# Side chains at an antibody interface with a HigA2-like protein

Our target is a HigA2-like helix-turn-helix domain-containing protein: MRFKHESLMKVKKILMTRVSYIINLQIRNGEKAVDLSTKYNINPTTISELKHQKLEKMSLDRLITCADKMGLEYSIGITNFNGYKTVDISLPKYDNDPVIRQIDMKRHQHKHDSSNKVTTRAV

Our starting binder is an antibody Fv: VH: QVQLQQSGAELAKPGASVNLSCKASGYDFTTYDMHWVKQRPGQGLEWIGYIDADLGVASYNQQFKDKATLTADKSSSTAYMQLSRLTYEDSSVYYCARFIHPLWIFEDEESVWGTGTTVTVSS VL: DVLMTQIPLSLPVSLGDQASISCRSSQNLTFLNLNDGLEWYLQKPGQSPKLLIYKVSNRYSGVPDRFSGSGSGTDFTLKISRVEAEDLGVYYCFQNFQDPYTFGSGTKLEIK

Folding the sequences together gives this model.
């Protein structure tokens, strides 16, 4: 029981950290929580819990549902070997996460388009 | 430049309420939580809670849940704390502050504190 | 709640001394990897607190390199390699990785 709970809490923490990072990155880029709620079809209360990493209020099942709605790539494995039962998660590194890269590309494209638009009009 | 300008000193009687304000400038007020911290004379620091300026949702240290009410006004970029049912133990300096994000996802994160508002509860 | 205990409460020094301040959390946080939110603040008399160290060991912008932070699990340390007059005041550790956020009791760094 104790070791199973420990590995489940570790998986929840890892996934929450990634989901929260993605949400907070977009907010810092100027998006609003209500717009993210609509974008991902995740209700505002749940968006708030993800934004503030309310791990104690979020079951793993709910967290996985949110990750799927956000299009995250990950794998979860359960190992039952020699009396030990563990849960593990694998996610892309932050530098290689397709969701994070798309958010970064949109930010750079937005700045580039604004700069080009201003430059073009000044010509 | 990020600045937090707090309201002036308050003198109040036991049983009264006071409203403290914290006006933010130099950043998008809705992007960061506003935290409040209490310091009794010659004593340490106590975290009161925060207001999420985007969602309008507050979170409290349980010790302050029945004492403090946190709100925010997006249009004026001002956070508010109401202290109710004042006692002599509420005589303190109260700070508003913007903290480094727990995930630390931006290289230019700033830690900013207001100058504090002194509340004196006296009969 | 995570209780943050600081030792010593008062640390008299001479200018130029090395100083070391300890902070211990009431919970072993290695299992949950929550020590990333450990910070150190300095509060000078009549001033608001100022951030020195975040994420255990990262110096905040403008903080001299004589300040260093270290630690893991439940035990964390702030070191000042050569104390200067502007370093005097009260030092607080702070955790913001688990609600409610909590400060240590404080360590007053003062001249002998």

Binder residues carry HC or LC, for heavy or light chain, and unmarked residues are the target's. Numbering is sequential along each chain. Every structure and binding outcome here comes from computation, not laboratory measurement.

The site is largely helical and rich in basic residues. Initially, CDR-H1 and CDR-H2 face Lys32, Lys51, His52 and Lys54, CDR-H3 lies along Ser20 to Arg28, and CDR-L1 reaches Glu6, Met9 and Lys13. We compare each variant with the current lead, beginning with this Fv.

## Around the rim and across the middle

We begin with HC T31L, Y50V, I105F and F106A: on this target, a probable severe impairment. No reliable complex emerges. In the lead, HC Thr31 and HC Phe106 rest against Arg28, HC Ile105 covers Tyr21 and Asn24, and HC Tyr50 hydrogen-bonds to Lys54. Removing two aromatic rings may strip away too much surface, though we cannot single out a cause.

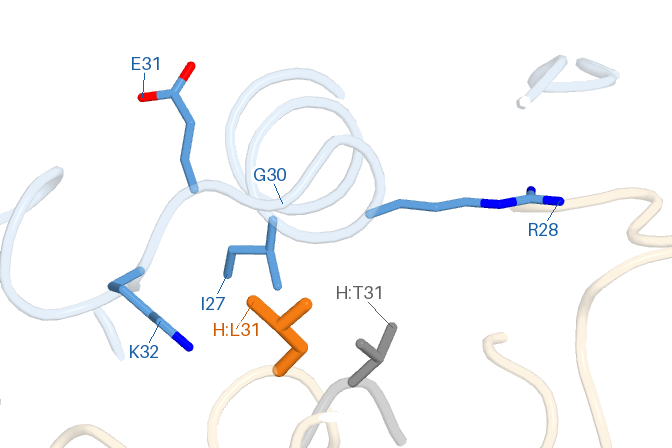
HC T31L near Arg28 and Lys32, with the old side chain gray, the new one orange and target residues blue. Dashes in these pictures mark polar contacts in a single prediction; a bond that most other predictions lack is treated as absent in the text.

For HC Y32R with LC F31P, the predicted call is worse. HC Tyr32 only grazes Arg28, and its replacement finds no steady partner. The proline gives up the contacts of LC Phe31 with Glu6 and Met9. A salt bridge appears between LC Asp36 and Lys13, but apparently does not compensate.

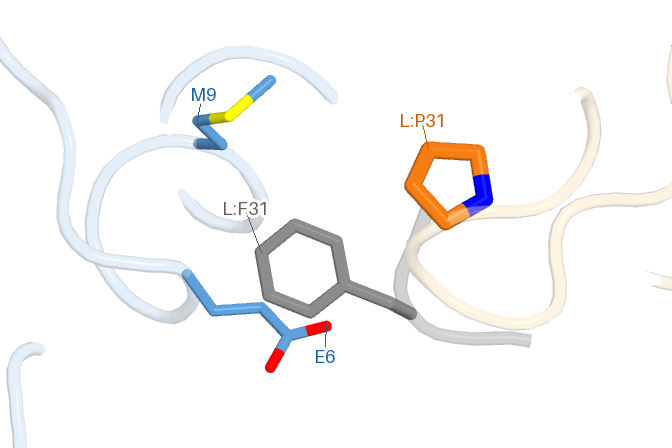
LC F31P with Glu6 and Met9.

Predicted binding by the HC D54Y, I105N, F106E and E109Y variant trails the current lead by far. There is no dependable pose to inspect. The changes remove the salt bridge from HC Glu109 to Arg28 and the aspartate that bonds to the Ala33 backbone. They also put polar groups where hydrophobic ones covered Tyr21 and Leu25.

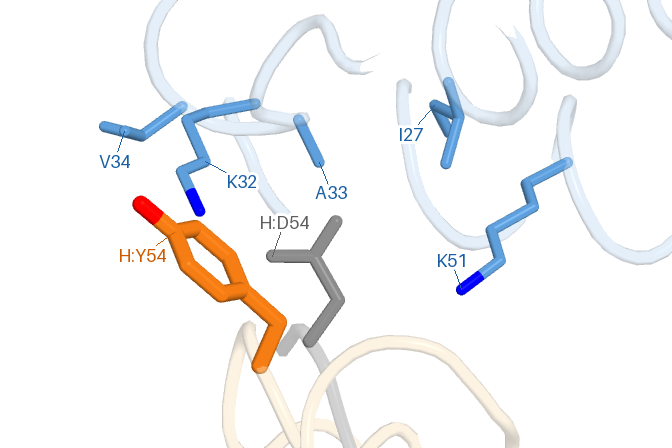
HC D54Y beside Lys32, Ala33 and Val34.

Next we assess HC Y32E and D52Q with LC L32Y, and the computed verdict is strongly detrimental. HC Asp52 forms a salt bridge with Lys51, which neutral glutamine merely brushes. HC Glu32 finds no partner, while LC Tyr32 reaches Lys10. The binder shifts, and HC Tyr50 loses its bond to Lys54. The missing charge pair is a plausible contributor.

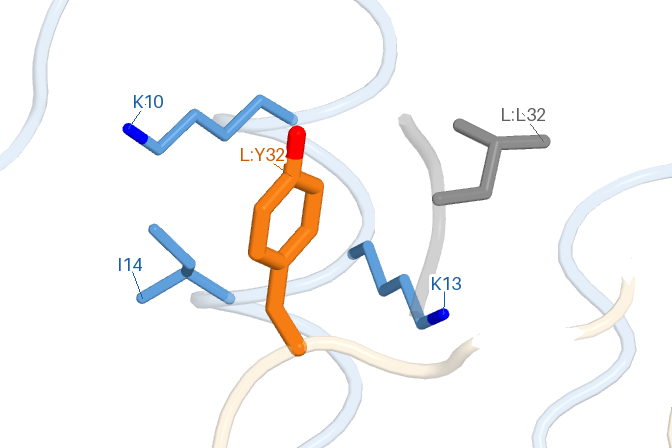
LC L32Y near Lys10, Lys13 and Ile14, with the old binder laid onto the new pose.

## The surface from Lys32 to Lys54

It seems that HC Y50S, D54E and L55R with LC L34I are highly unfavorable to predicted binding. The variant has no convincing placement. In the lead, HC Leu55 sits against Ala33 and Ser48, so arginine there may bring positive charge too near Lys51. Serine, meanwhile, is probably too short to stand in for HC Tyr50 at His52 and Lys54.

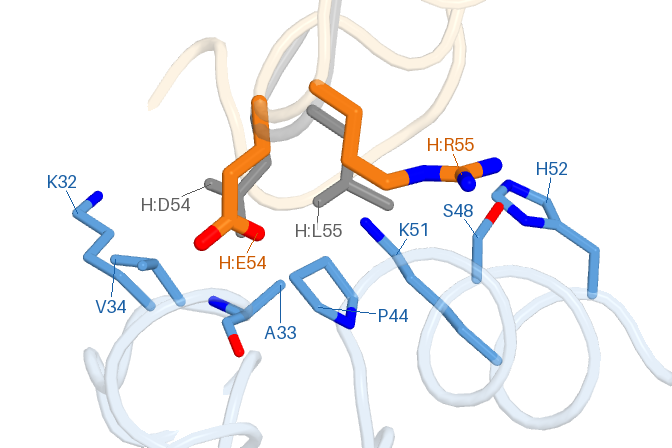
HC L55R and D54E near Ala33, Ser48 and Lys51, with the variant laid onto the earlier pose.

With HC T31Y, D33H, I105F and F106Y, we get a probable large impairment. The resulting complex is too uncertain to read. HC Asp33 normally hydrogen-bonds to His52, and histidine removes that carboxylate. Every replacement is also larger than the original, so crowding is possible.

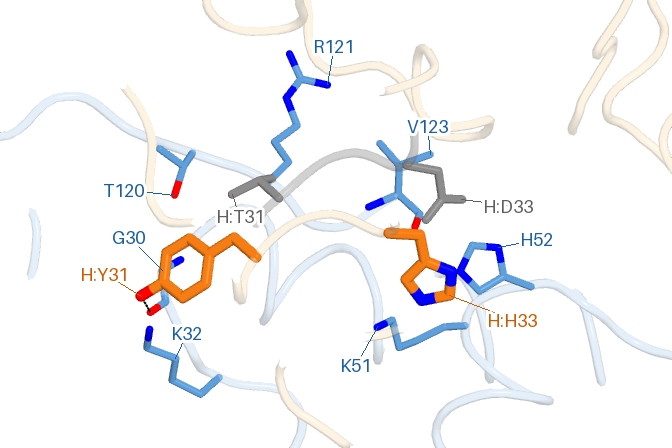
HC T31Y and D33H near Lys32, Lys51 and His52.

On HC Y32D, D54Y and H101M, the computed call is much worse. Again the binder finds no clear position. Methionine is a poor substitute for the hydrogen bond from HC His101 to Asn24, and tyrosine may fit badly where HC Asp54 meets the Ala33 backbone. We still hold the starting design.

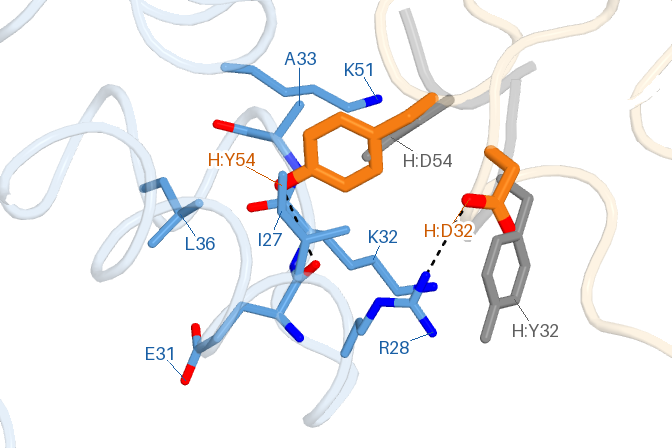
HC D54Y and Y32D near Arg28, Lys32 and Ala33.

## CDR-H3, CDR-L1 and their neighbors

Predicted binding by the HC E107P and LC L32W variant surpasses that of the current lead, so we carry both forward. Neither residue at HC 107 holds a steady contact, and the tryptophan only skims Lys13 and Gln53. The pose shifts: HC Asp54 gains a bond to the Val34 backbone and HC Leu55 reaches Pro44, while HC His101 loses its bond to Asn24. Proline may stiffen the loop, but the contacts do not clearly explain the gain.

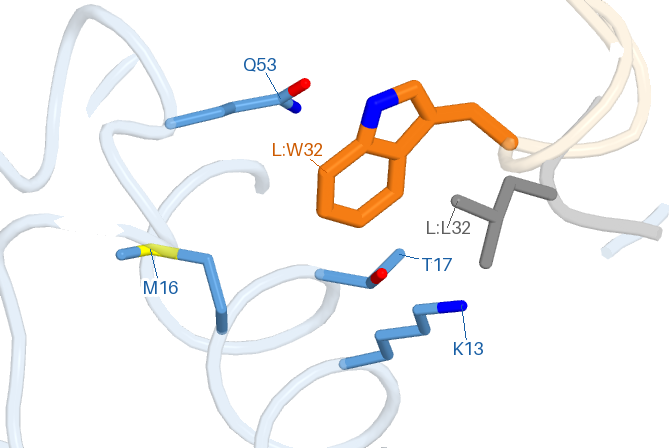
LC L32W near Lys13 and Gln53, with the old binder laid onto the new pose.

We evaluate HC T30R, Y50R and F106L, and the predicted verdict is detrimental. HC Arg30 touches Lys32 without the threonine's hydrogen bond. HC Tyr50 bonds to His52 and Lys54 in this lead, whereas arginine sits close to Lys54 and Lys57, probably repelling them. HC Leu106 keeps contact with Arg28 but loses Asn24.

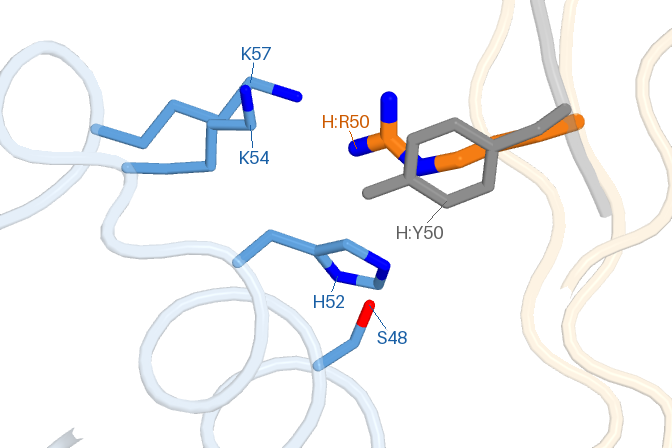
HC Y50R near His52, Lys54 and Lys57.

It seems that HC W104I and D108N with LC F31W and W32L favor predicted binding, and this becomes the current lead. HC Trp104 lies against Thr120 and Arg121 near the target's C-terminus; after a shift in pose, isoleucine nestles against Tyr21, Asn24 and Leu25. LC Trp31 extends the old Lys13 contact to Lys10 and Ile14. LC 32 returns to leucine and meets Lys13, HC 108 stays unengaged, and HC His101 regains Asn24. Better hydrophobic coverage of the helix is a reasonable inference, with the credit shared.

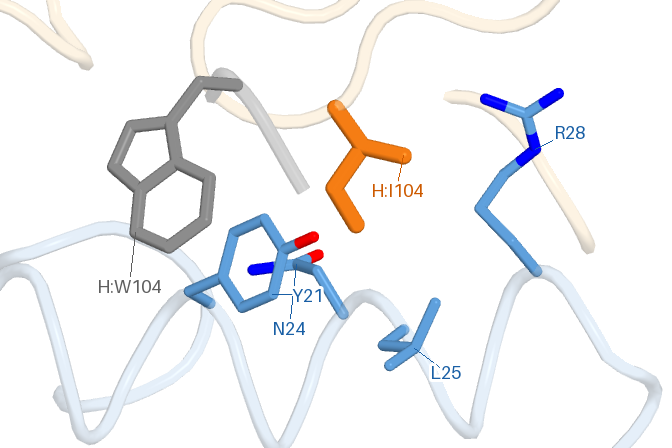
HC W104I with Tyr21, Asn24, Leu25 and Arg28, the old binder laid onto the new pose.

HC Y50L, H101Y and L103H with LC L34W give a probable major impairment. HC Leu50 loses His52 and Lys54. HC Tyr101 leaves Asn24, although HC His103 takes up a bond to it. LC Trp34 trades Tyr21 and Tyr94 for Lys13, Met16, Gln53 and Leu55. In the shifted pose, HC Ile104 loses Asn24 and Leu25, suggesting that the new contacts come at the expense of central ones.

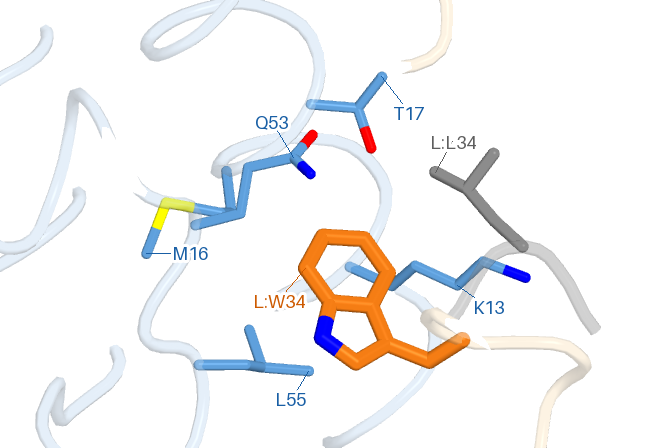
LC L34W near Lys13, Met16, Gln53 and Leu55, with the old binder laid onto the new pose.

## Around Ser48 and His52

For HC D33Y, L55Q and F106E with LC L34F, the predicted call is far worse. No trustworthy arrangement results. The variant removes the aspartate that bonds to His52, puts a polar amide against Ala33, and takes the ring off Arg28. Glutamate could in principle pair with that arginine, but here it offers no apparent rescue.

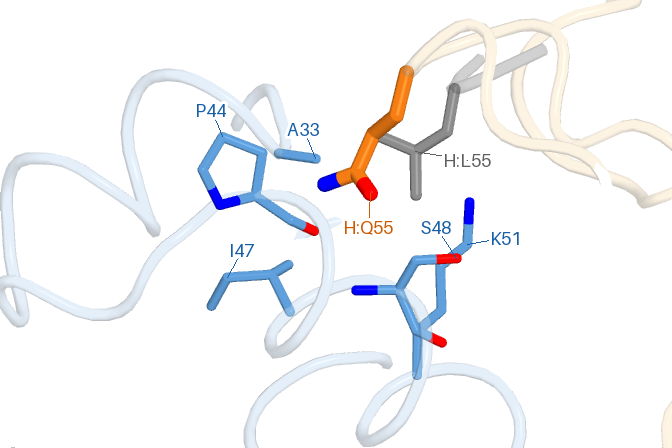
HC L55Q near Ala33, Pro44 and Ser48.

Computed binding by the HC Y32G, Y50R and S59R plus LC F97L variant falls far behind the current lead. In that lead, HC Tyr32 hydrogen-bonds to Arg28, which glycine does not replace. HC Tyr50 and HC Ser59 both bond to Lys54; now HC Arg50 brings like charge near it, and HC Arg59 pairs with Glu49. The backbone bond at LC 97 moves from Lys13 to Lys54, and HC His101 lets go of Asn24. The new salt bridge apparently cannot cover these losses.

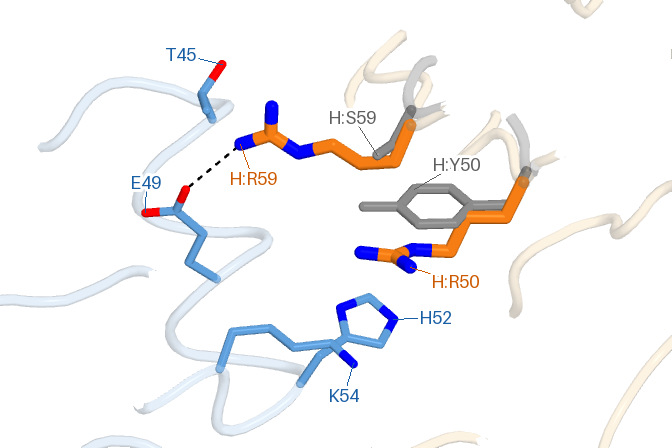
HC Y50R and S59R near Glu49, His52 and Lys54, with the old binder laid onto the new pose.

We assess HC L55I with LC T30L and D99E, and the predicted verdict is beneficial, so we keep them. HC Ile55 retains Ser48 and exchanges Ala33 for Pro44. LC Glu99 preserves the salt bridge to Lys54, and LC 30 has no steady contact before or after. New hydrogen bonds join HC Thr31 to Lys32 and HC Asp52 to Ser48, while LC Trp31 loses Lys10 and LC Phe97 stops resting against Lys13. The changes may refine the fit, though none is isolated.

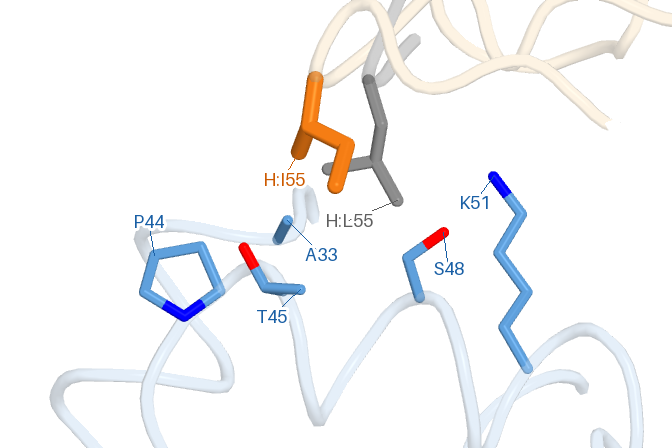
HC L55I near Ala33, Pro44 and Ser48.

## The whole interface

That variant is our best overall, with a confidently modelled interface and far better predicted binding than the start. It carries HC L55I, W104I, E107P and D108N, and LC T30L, F31W and D99E.

Its sequence is: VH: QVQLQQSGAELAKPGASVNLSCKASGYDFTTYDMHWVKQRPGQGLEWIGYIDADIGVASYNQQFKDKATLTADKSSSTAYMQLSRLTYEDSSVYYCARFIHPLIIFPNEESVWGTGTTVTVSS VL: DVLMTQIPLSLPVSLGDQASISCRSSQNLLWLNLNDGLEWYLQKPGQSPKLLIYKVSNRYSGVPDRFSGSGSGTDFTLKISRVEAEDLGVYYCFQNFQEPYTFGSGTKLEIK

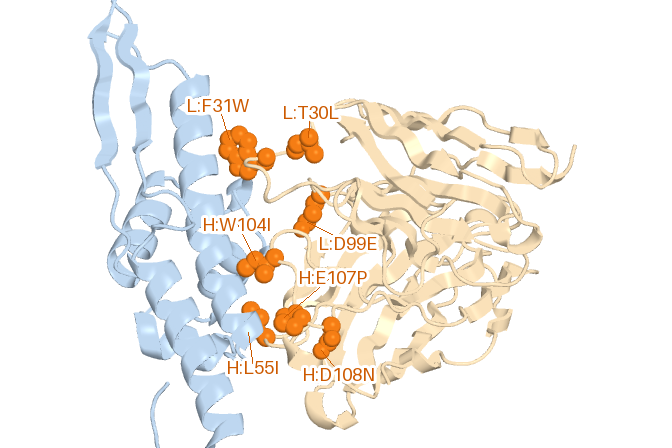
The final complex, with the target pale blue, the binder pale orange and side chains that differ from the start as orange spheres.

So what does this target want? Every variant combines substitutions, so we are reading patterns. The predictions favor acids facing its lysines: HC Asp28 at Lys32, HC Asp52 at Lys51 and LC Glu99 at Lys54. They favor hydrogen bonds from HC Tyr50 and HC Ser59 to Lys54, HC Asp33 to His52, HC Asp54 to the Ala33 backbone and HC His101 to Asn24.

They also favor hydrophobic cover. Aliphatic side chains at HC 103, HC 104 and LC 34 surround Tyr21, and another at HC 55 meets Pro44 and Ser48. HC Phe106 and HC Pro107 rest against Arg28, while LC Trp31 spans Lys13, Ile14 and Thr17.

The predictions argue against arginine at HC 50 beside Lys54, polar side chains at HC 55, and aromatic rings in place of HC Asp33, HC Asp54 or LC Leu34. Every variant replacing HC Tyr32, HC Tyr50 or HC Phe106 is also predicted to bind worse, so those rings are best kept.